# Reading a nanobody interface, edit by edit

The target is a plasmid stabilization system protein from Pseudomonadota, possibly a single domain of it. Its site is mostly helical, with hydrophobic and charged side chains and a short connecting loop.

Target sequence: MRLLWRPSAEEDRRAIFLYIATDNIAAAEALDDRIASCARQLLDFPGSGREGRISNTRELVIPGTRYLIVYSASQETTEIIRVLHTAQKWPPDEDSPEN

The binder is a 126-residue nanobody whose binding loops are CDR1, CDR2 and CDR3.

Starting sequence: QVQLVESGGGLVQAGGSLRLSCAVSGRNVSNYPMGWFRQAPGKEREFVATIFRGNRYTLYADSVKGRFTISRDTAKNMVFLQMNSLKIEDTALYYCAVILREEGSSVLKPGSYDYWGQGTQVTVSS

The predicted pose of the binder on its target:
Amino acid sequence: MRLLWRPSAEEDRRAIFLYIATDNIAAAEALDDRIASCARQLLDFPGSGREGRISNTRELVIPGTRYLIVYSASQETTEIIRVLHTAQKWPPDEDSPEN
Amino acid sequence: QVQLVESGGGLVQAGGSLRLSCAVSGRNVSNYPMGWFRQAPGKEREFVATIFRGNRYTLYADSVKGRFTISRDTAKNMVFLQMNSLKIEDTALYYCAVILREEGSSVLKPGSYDYWGQGTQVTVSS
Repeated sequence: MRLLWRPSAEEDRRAIFLYIATDNIAAAEALDDRIASCARQLLDFPGSGREGRISNTRELVIPGTRYLIVYSASQETTEIIRVLHTAQKWPPDEDSPEN
Repeated sequence: QVQLVESGGGLVQAGGSLRLSCAVSGRNVSNYPMGWFRQAPGKEREFVATIFRGNRYTLYADSVKGRFTISRDTAKNMVFLQMNSLKIEDTALYYCAVILREEGSSVLKPGSYDYWGQGTQVTVSS
């Protein structure tokens, strides 16, 4: 069983950290640790998220925060697709570049 | 007690490169944010770059992004600033610094940093 981070999820994680860290380093570190911990728990409990808004994905709200993890799970791999603030628009607008 | 000592400054032509080093003694600081600031004559000390706990994330001032790279050697308790494509406006006294307190800290503000080195001069000529 493997945990993979899609480049988009790694960038989400970085952007969240840096946004918070400019004002509160301890809060940024605590949230980043929480994101990593929740992602690891999906290896053991891949069904703990809800059915995602995009086909073949699931979404896990990180307890005690306003962030969620968008992921997919197979028998061998859990892939973290995005890490989003719950106020962010998801899925992306139709006029966004498809990648 | 923590001491920071910068080295690697000097005179370099525009377009050139320098690598600054910051040696830290008295305490292992690998799990704390460390940064570089610079101060040109008559100007306030300005943020350049920060490397965060575990070397996982870095932040750069817009003026140096893409040209400068901060890194840390945890085993040697050292932080580095690789400066490429140097410009005349990069001329300044460069300081390294560390944040040891956790609450109420901003990496952009000099007042958030608990210990500072004495600085190393970088002079970029045309």

Numbering is sequential along each chain, without an antibody scheme. All structures and binding effects here are computed, and none were measured. Each design applies script-chosen binder edits to the best sequence so far, the current lead, and is compared with it.

## CDR2 and CDR3 along the helices

What does R56V/I99E, spanning CDR2 and CDR3, do to the starting design?

Prediction: Binding is much weaker. Binder Arg56 forms a salt bridge with target Asp32, despite lying near the like-charged Arg13, whereas valine makes no lasting contact. Binder Ile99 rests against target Ile25, which glutamate only grazes. Losing an ion pair and putting charge beside a hydrophobic side chain could both contribute.

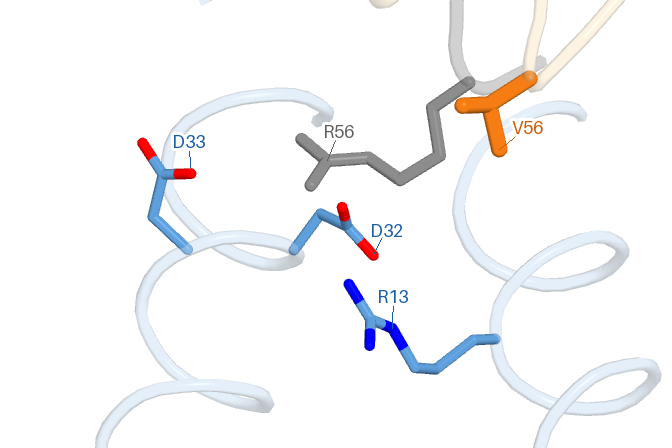
R56V near target Arg13, Asp32 and Asp33, with the old side chain gray, the new one orange and target residues blue. Here and below, any dashes link polar atoms that lie close in one sampled model; a bond that most other predictions lack is treated as absent in the text.

How does F52I/S105A, in the same two loops, fare?

Prediction: The modelled interface deteriorates. Binder Phe52 covers target Phe17, Leu18 and Ala21, but the smaller isoleucine keeps only Phe17. Binder Ala105 also lacks the backbone hydrogen bond that serine makes with target Ile25. Either loss may matter.

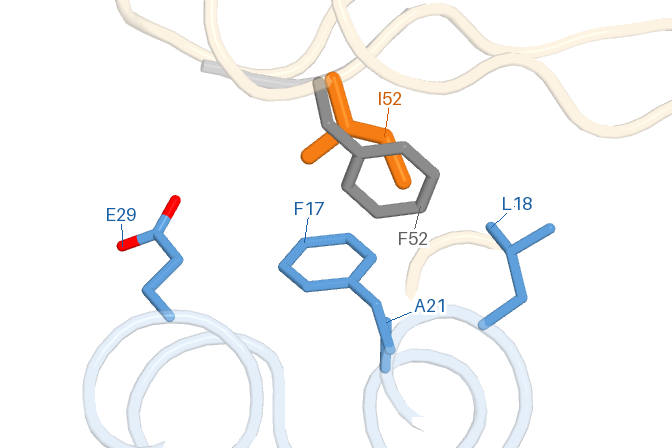
F52I with target Phe17, Leu18, Ala21 and Glu29.

What follows from Y57E in CDR2?

Prediction: The nanobody is far less likely to bind, by the model. Binder Tyr57 hydrogen-bonds to target Arg13 and Asp32 and lies against Arg14, Phe17 and Asp32. With glutamate, no reliable placement emerges. Tyrosine's combination of a broad ring and a hydroxyl probably suits this mixed surface.

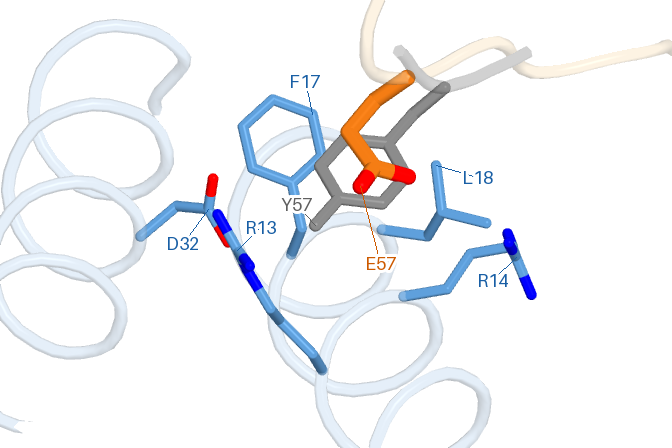
Y57E among target Arg13, Arg14, Phe17, Leu18 and Asp32.

What is the effect of F52I/T58A, both in CDR2?

Prediction: Affinity is about the same, and the lead stands. Binder Ile52 gives up target Leu18 and Ala21, keeps Phe17 and this time reaches Ile25. Binder position 58 only skims target Arg14 and Leu18 with either side chain. The aromatic ring at 52 therefore seems replaceable in some settings.

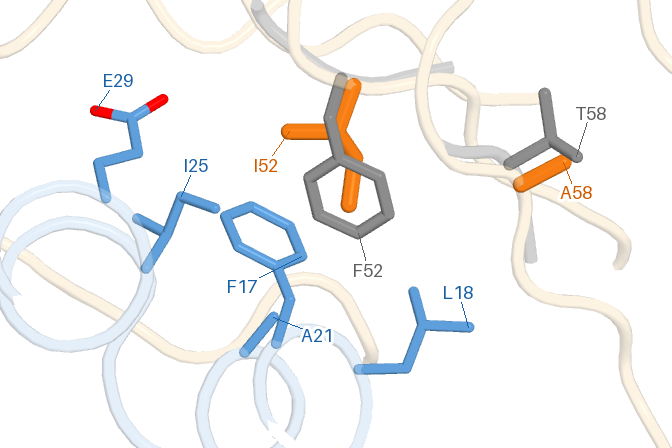
F52I/T58A with target Phe17, Leu18, Ala21, Ile25 and Glu29.

Where does R53N/S105Y, in CDR2 and CDR3, leave the binder?

Prediction: It is expected to be a much weaker binder. The model cannot settle on an arrangement for the complex. Binder Arg53 bridges to target Glu29 and Asp33, which neutral asparagine cannot do, and tyrosine adds bulk where the binder backbone meets target Ile25. The two effects cannot be separated.

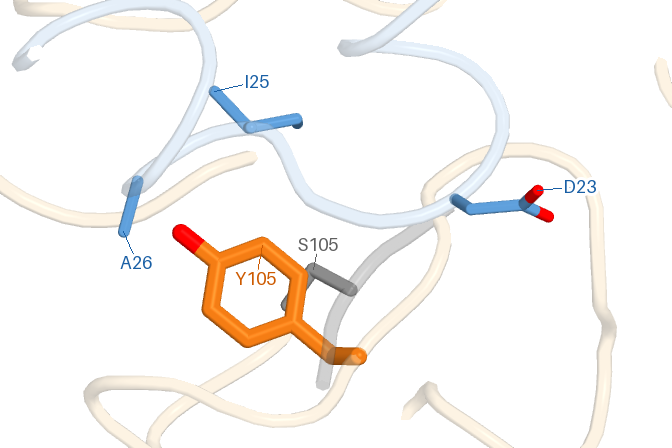
S105Y near target Asp23, Ile25 and Ala26.

How does CDR2 respond to R56I/Y57R?

Prediction: Affinity is far lower. The binder has no dependable docked position. It loses both the charge that pairs with target Asp32 and the ring against Phe17. Its new arginine could also be repelled by target Arg13 and Arg14, though charge alone is unlikely to explain position 57, since glutamate also fares badly there.

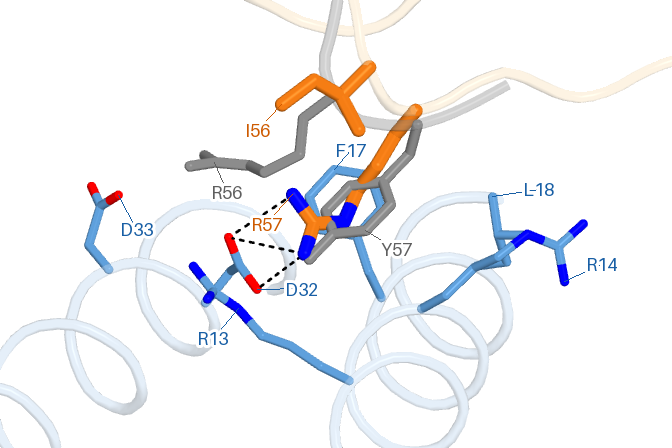
R56I/Y57R with target Arg13, Arg14, Phe17, Leu18, Asp32 and Asp33.

## The CDR3 backbone and neighbouring loops

What does S105K in CDR3 change?

Prediction: Binding is stronger, and this design becomes the current lead. Lysine keeps serine's backbone hydrogen bond with target Ile25, and new contacts appear elsewhere. Binder Glu102 meets target Ala26, the backbone of binder Gly104 bonds to target Asn24, and binder Arg53 bonds to the backbone of target Glu29. The lysine side chain shows no salt bridge, so it may act by helping the loop settle.

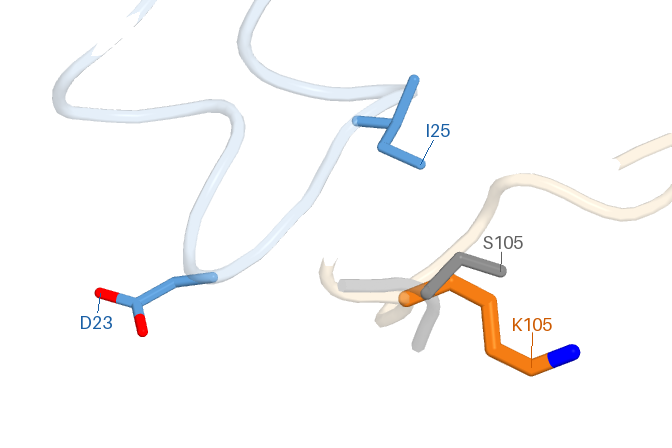
S105K near target Asp23 and Ile25.

What comes of E103L/G104H in the same loop?

Prediction: The modelled interface deteriorates. Binder Glu103 sits against target Ala26, but leucine hardly reaches it. Binder His104 loses glycine's backbone bond to target Asn24. The pair may disturb the shape that holds this stretch against the target.

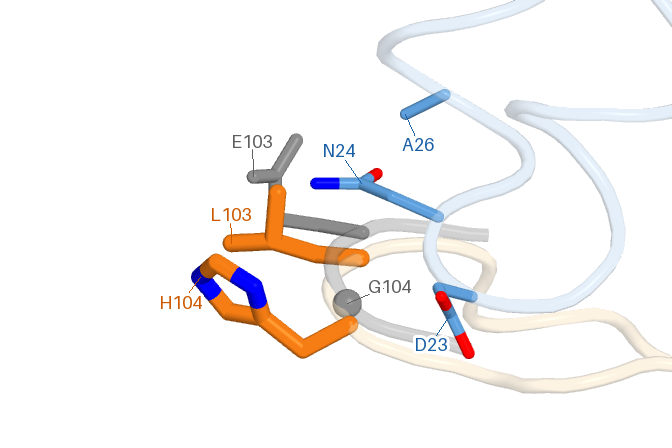
E103L/G104H with target Asp23, Asn24 and Ala26.

What happens with N31G in CDR1?

Prediction: Binding is essentially unchanged, so the edit is not kept. Neither asparagine nor glycine at this binder position makes a persistent target contact, which probably explains the indifference.

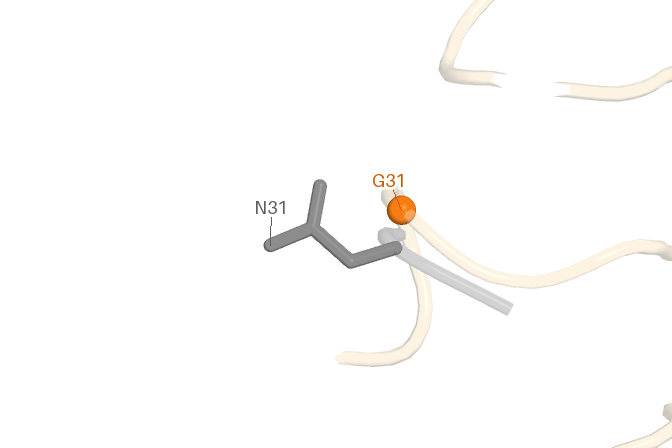
N31G, with no target residue close enough to draw.

How does R101N/K105A in CDR3 compare?

Prediction: Affinity stays level, and the lead retains Lys105. Binder position 101 stays clear of the target, while binder Ala105 keeps the backbone bond to target Ile25. Binder Phe52 gains contact with Ile25 as binder Ile99 loses it. Lysine's charge appears dispensable here. Alanine lacks this bond in F52I/S105A, so the bond seems to depend on its surroundings.

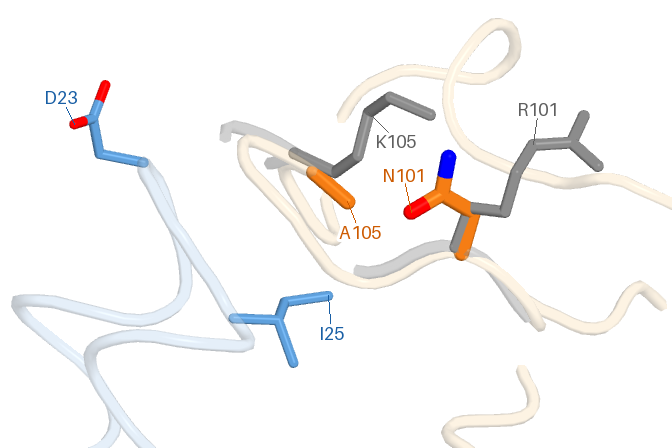
R101N/K105A near target Asp23 and Ile25.

## CDR2, the acidic patch and Leu18

What results from R53K/G104D, in CDR2 and CDR3?

Prediction: The design is about as likely to bind, by the model, and is set aside. Binder Lys53 still lies against target Glu29 but loses arginine's backbone hydrogen bond there and its salt bridges to Glu29 and Asp33. Binder Asp104 keeps the backbone bond to target Asn24 and adds a side-chain bond to it. The gain may offset the losses.

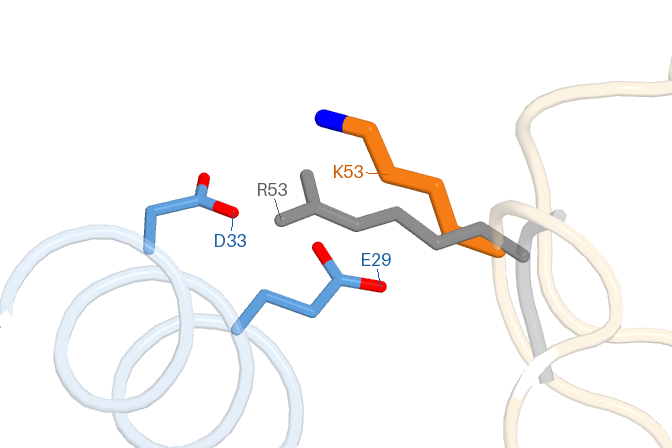
R53K with target Glu29 and Asp33.

What does L59E in CDR2 bring?

Prediction: This is expected to be a weaker binder. Binder Leu59 nestles against target Leu18, whereas glutamate merely brushes it. Binder Arg53 also loses its bond to the target Glu29 backbone, and binder Leu108 leaves target Thr22. A charged group is probably a poor partner for Leu18.

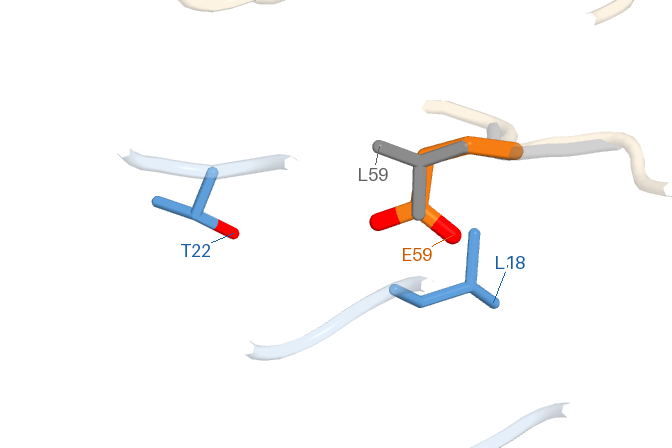
L59E beside target Leu18 and Thr22.

How does R56F in CDR2 turn out?

Prediction: Binding is much weaker. Phenylalanine finds no stable contact to replace binder Arg56's salt bridge with target Asp32. Binder Arg53 shifts its salt bridge from target Glu29 to Asp32, apparently without compensating. This single edit suggests that a positive side chain at 56 is worth having despite nearby target Arg13.

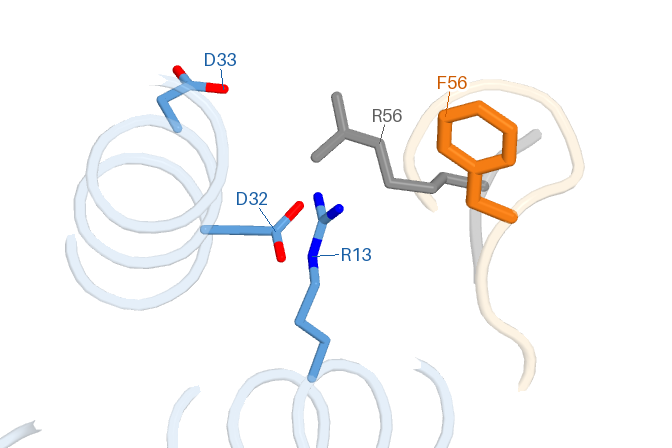
R56F with target Arg13, Asp32 and Asp33.

## Around target Thr22, Asn24 and Ile25

What is the outcome of R56A/S106D, in CDR2 and CDR3?

Prediction: Affinity is lower. Binder Ala56 cannot pair with target Asp32, and binder Arg53 loses its bridge to target Glu29. Binder Asp106 still touches target Thr22 but lacks serine's hydrogen bond to its backbone. Unlike a hydroxyl, a charged carboxylate cannot donate such a bond, so both edits may cost something.

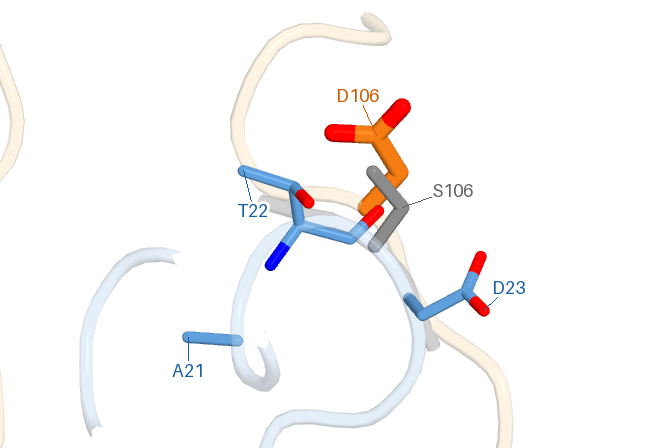
S106D near target Ala21, Thr22 and Asp23.

What about S106Y in CDR3?

Prediction: The nanobody is less likely to bind, by the model. Tyrosine loses serine's bond to the target Thr22 backbone and only grazes Thr22 and Asp23. Binder Gly104 also loses its bond to target Asn24, and binder Val107 replaces Leu108 against Thr22. The ring is probably too large to place its hydroxyl where serine does.

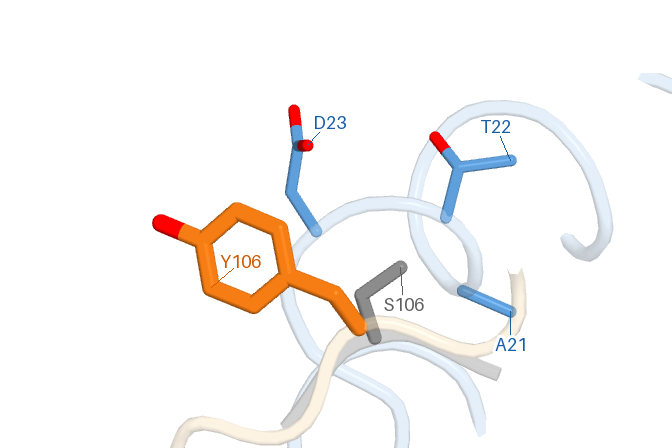
S106Y beside target Ala21, Thr22 and Asp23.

How does I99V/V107A in CDR3 fare?

Prediction: The modelled interface improves, making this the current lead, with Lys105 retained. Both smaller binder side chains still rest against target Ile25, and Ala107 preserves the backbone hydrogen bond with target Ala21. These unchanged contacts do not explain the gain, and neither edit can be credited alone.

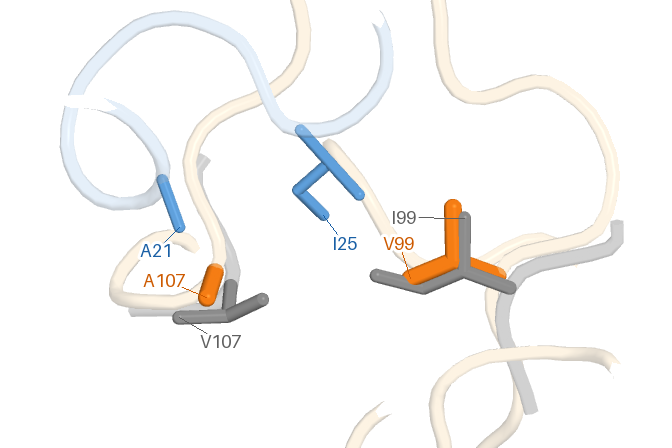
I99V/V107A with target Ala21 and Ile25.

What follows from V99S/S106A in the same loop?

Prediction: Affinity is far lower. Binder Ser99 loses valine's contact with target Ile25. Binder Ala106 touches target Asp23 but has no hydroxyl to bond to the Thr22 backbone. Binder Glu102 also loses its hold on target Ile25 and Ala26, including a backbone bond, suggesting that the pair loosens CDR3 more widely.

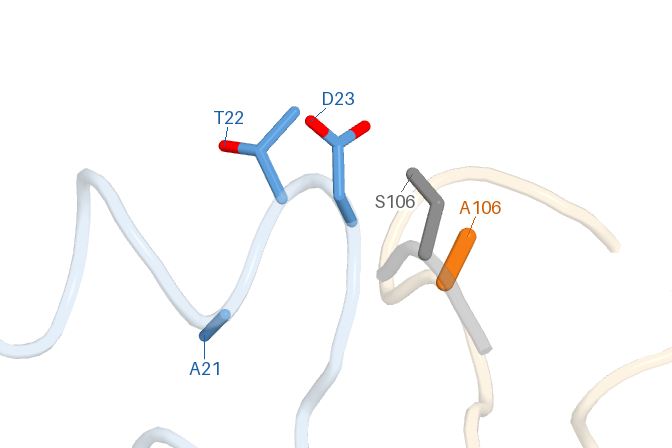
S106A near target Ala21, Thr22 and Asp23.

What does R56K/S106N, in CDR2 and CDR3, do?

Prediction: Binding is comparable, and the lead stays. Binder Lys56 remains near target Arg13 and forms a salt bridge with Asp32, which Arg56 no longer shows in the current lead. Binder Asn106 keeps the bond to the target Thr22 backbone and also leans against that residue. Retaining a positive charge and a compact hydrogen-bond donor probably accounts for the tolerance.

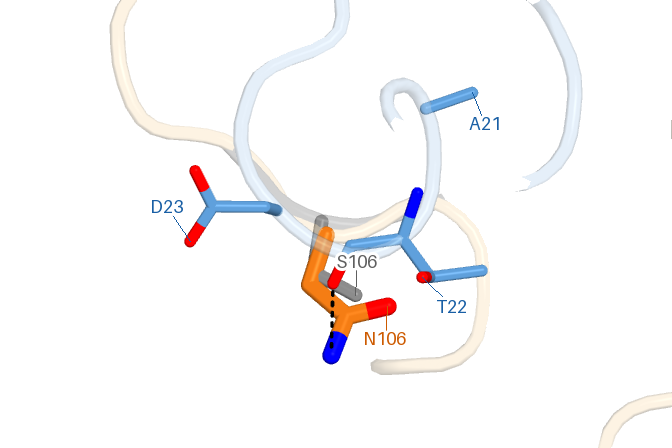
S106N with target Ala21, Thr22 and Asp23.

What is the effect of G104V in CDR3?

Prediction: The design is expected to be a much weaker binder. It docks differently: binder Gly104 bonds to target Asn24, whereas Val104 lies against target Arg14, Phe17 and Leu18. Since aspartate is tolerated in R53K/G104D, glycine does not seem essential. Valine's branched, hydrophobic side chain may fit this loop poorly.

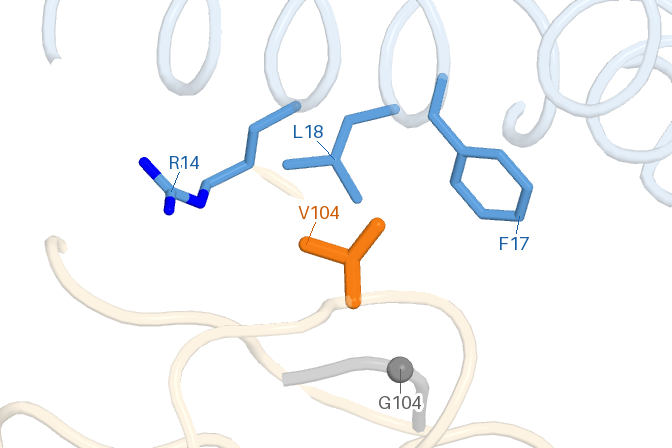
G104V with target Arg14, Phe17 and Leu18, the old binder overlaid on the new pose.

## The whole interface

The best design overall carries I99V/S105K/V107A. Its predicted binding is much stronger than that of the starting design, and its interface is modelled with confidence.

Final sequence: QVQLVESGGGLVQAGGSLRLSCAVSGRNVSNYPMGWFRQAPGKEREFVATIFRGNRYTLYADSVKGRFTISRDTAKNMVFLQMNSLKIEDTALYYCAVVLREEGKSALKPGSYDYWGQGTQVTVSS

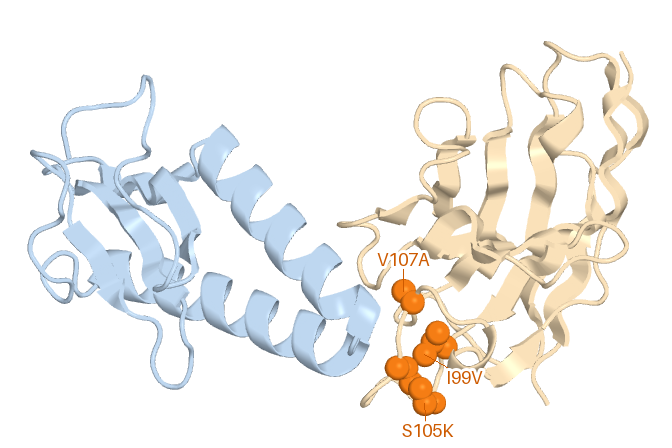
The final complex, target pale blue and binder pale orange, with side chains that differ from the start shown as orange spheres.

In CDR2, the predictions favor tyrosine at binder position 57, against target Arg14, Phe17 and Asp32. They favor hydrophobic side chains at binder 52 and 59, covering target Phe17, Leu18 and Ala21, and positive ones at binder 53 and 56, facing target Glu29, Asp32 and Asp33.

In CDR3, they favor compact hydrophobic residues at binder 99 and 107, which join CDR1's Pro33 around target Ile25. Binder 106 suits a small hydrogen-bond donor, serine or asparagine, for the target Thr22 backbone. Backbone bonds from binder 102, 104, 105 and 107 hold the loop against target Ala26, Asn24, Ile25 and Ala21, respectively, with glycine at 104 and lysine at 105 in the best design.

The single edits argue against glutamate at binder 57 or 59, phenylalanine at 56, valine at 104 and tyrosine at 106. Less directly, the paired edits caution against polar residues at 99 and against removing the positive charge at 53 or 56.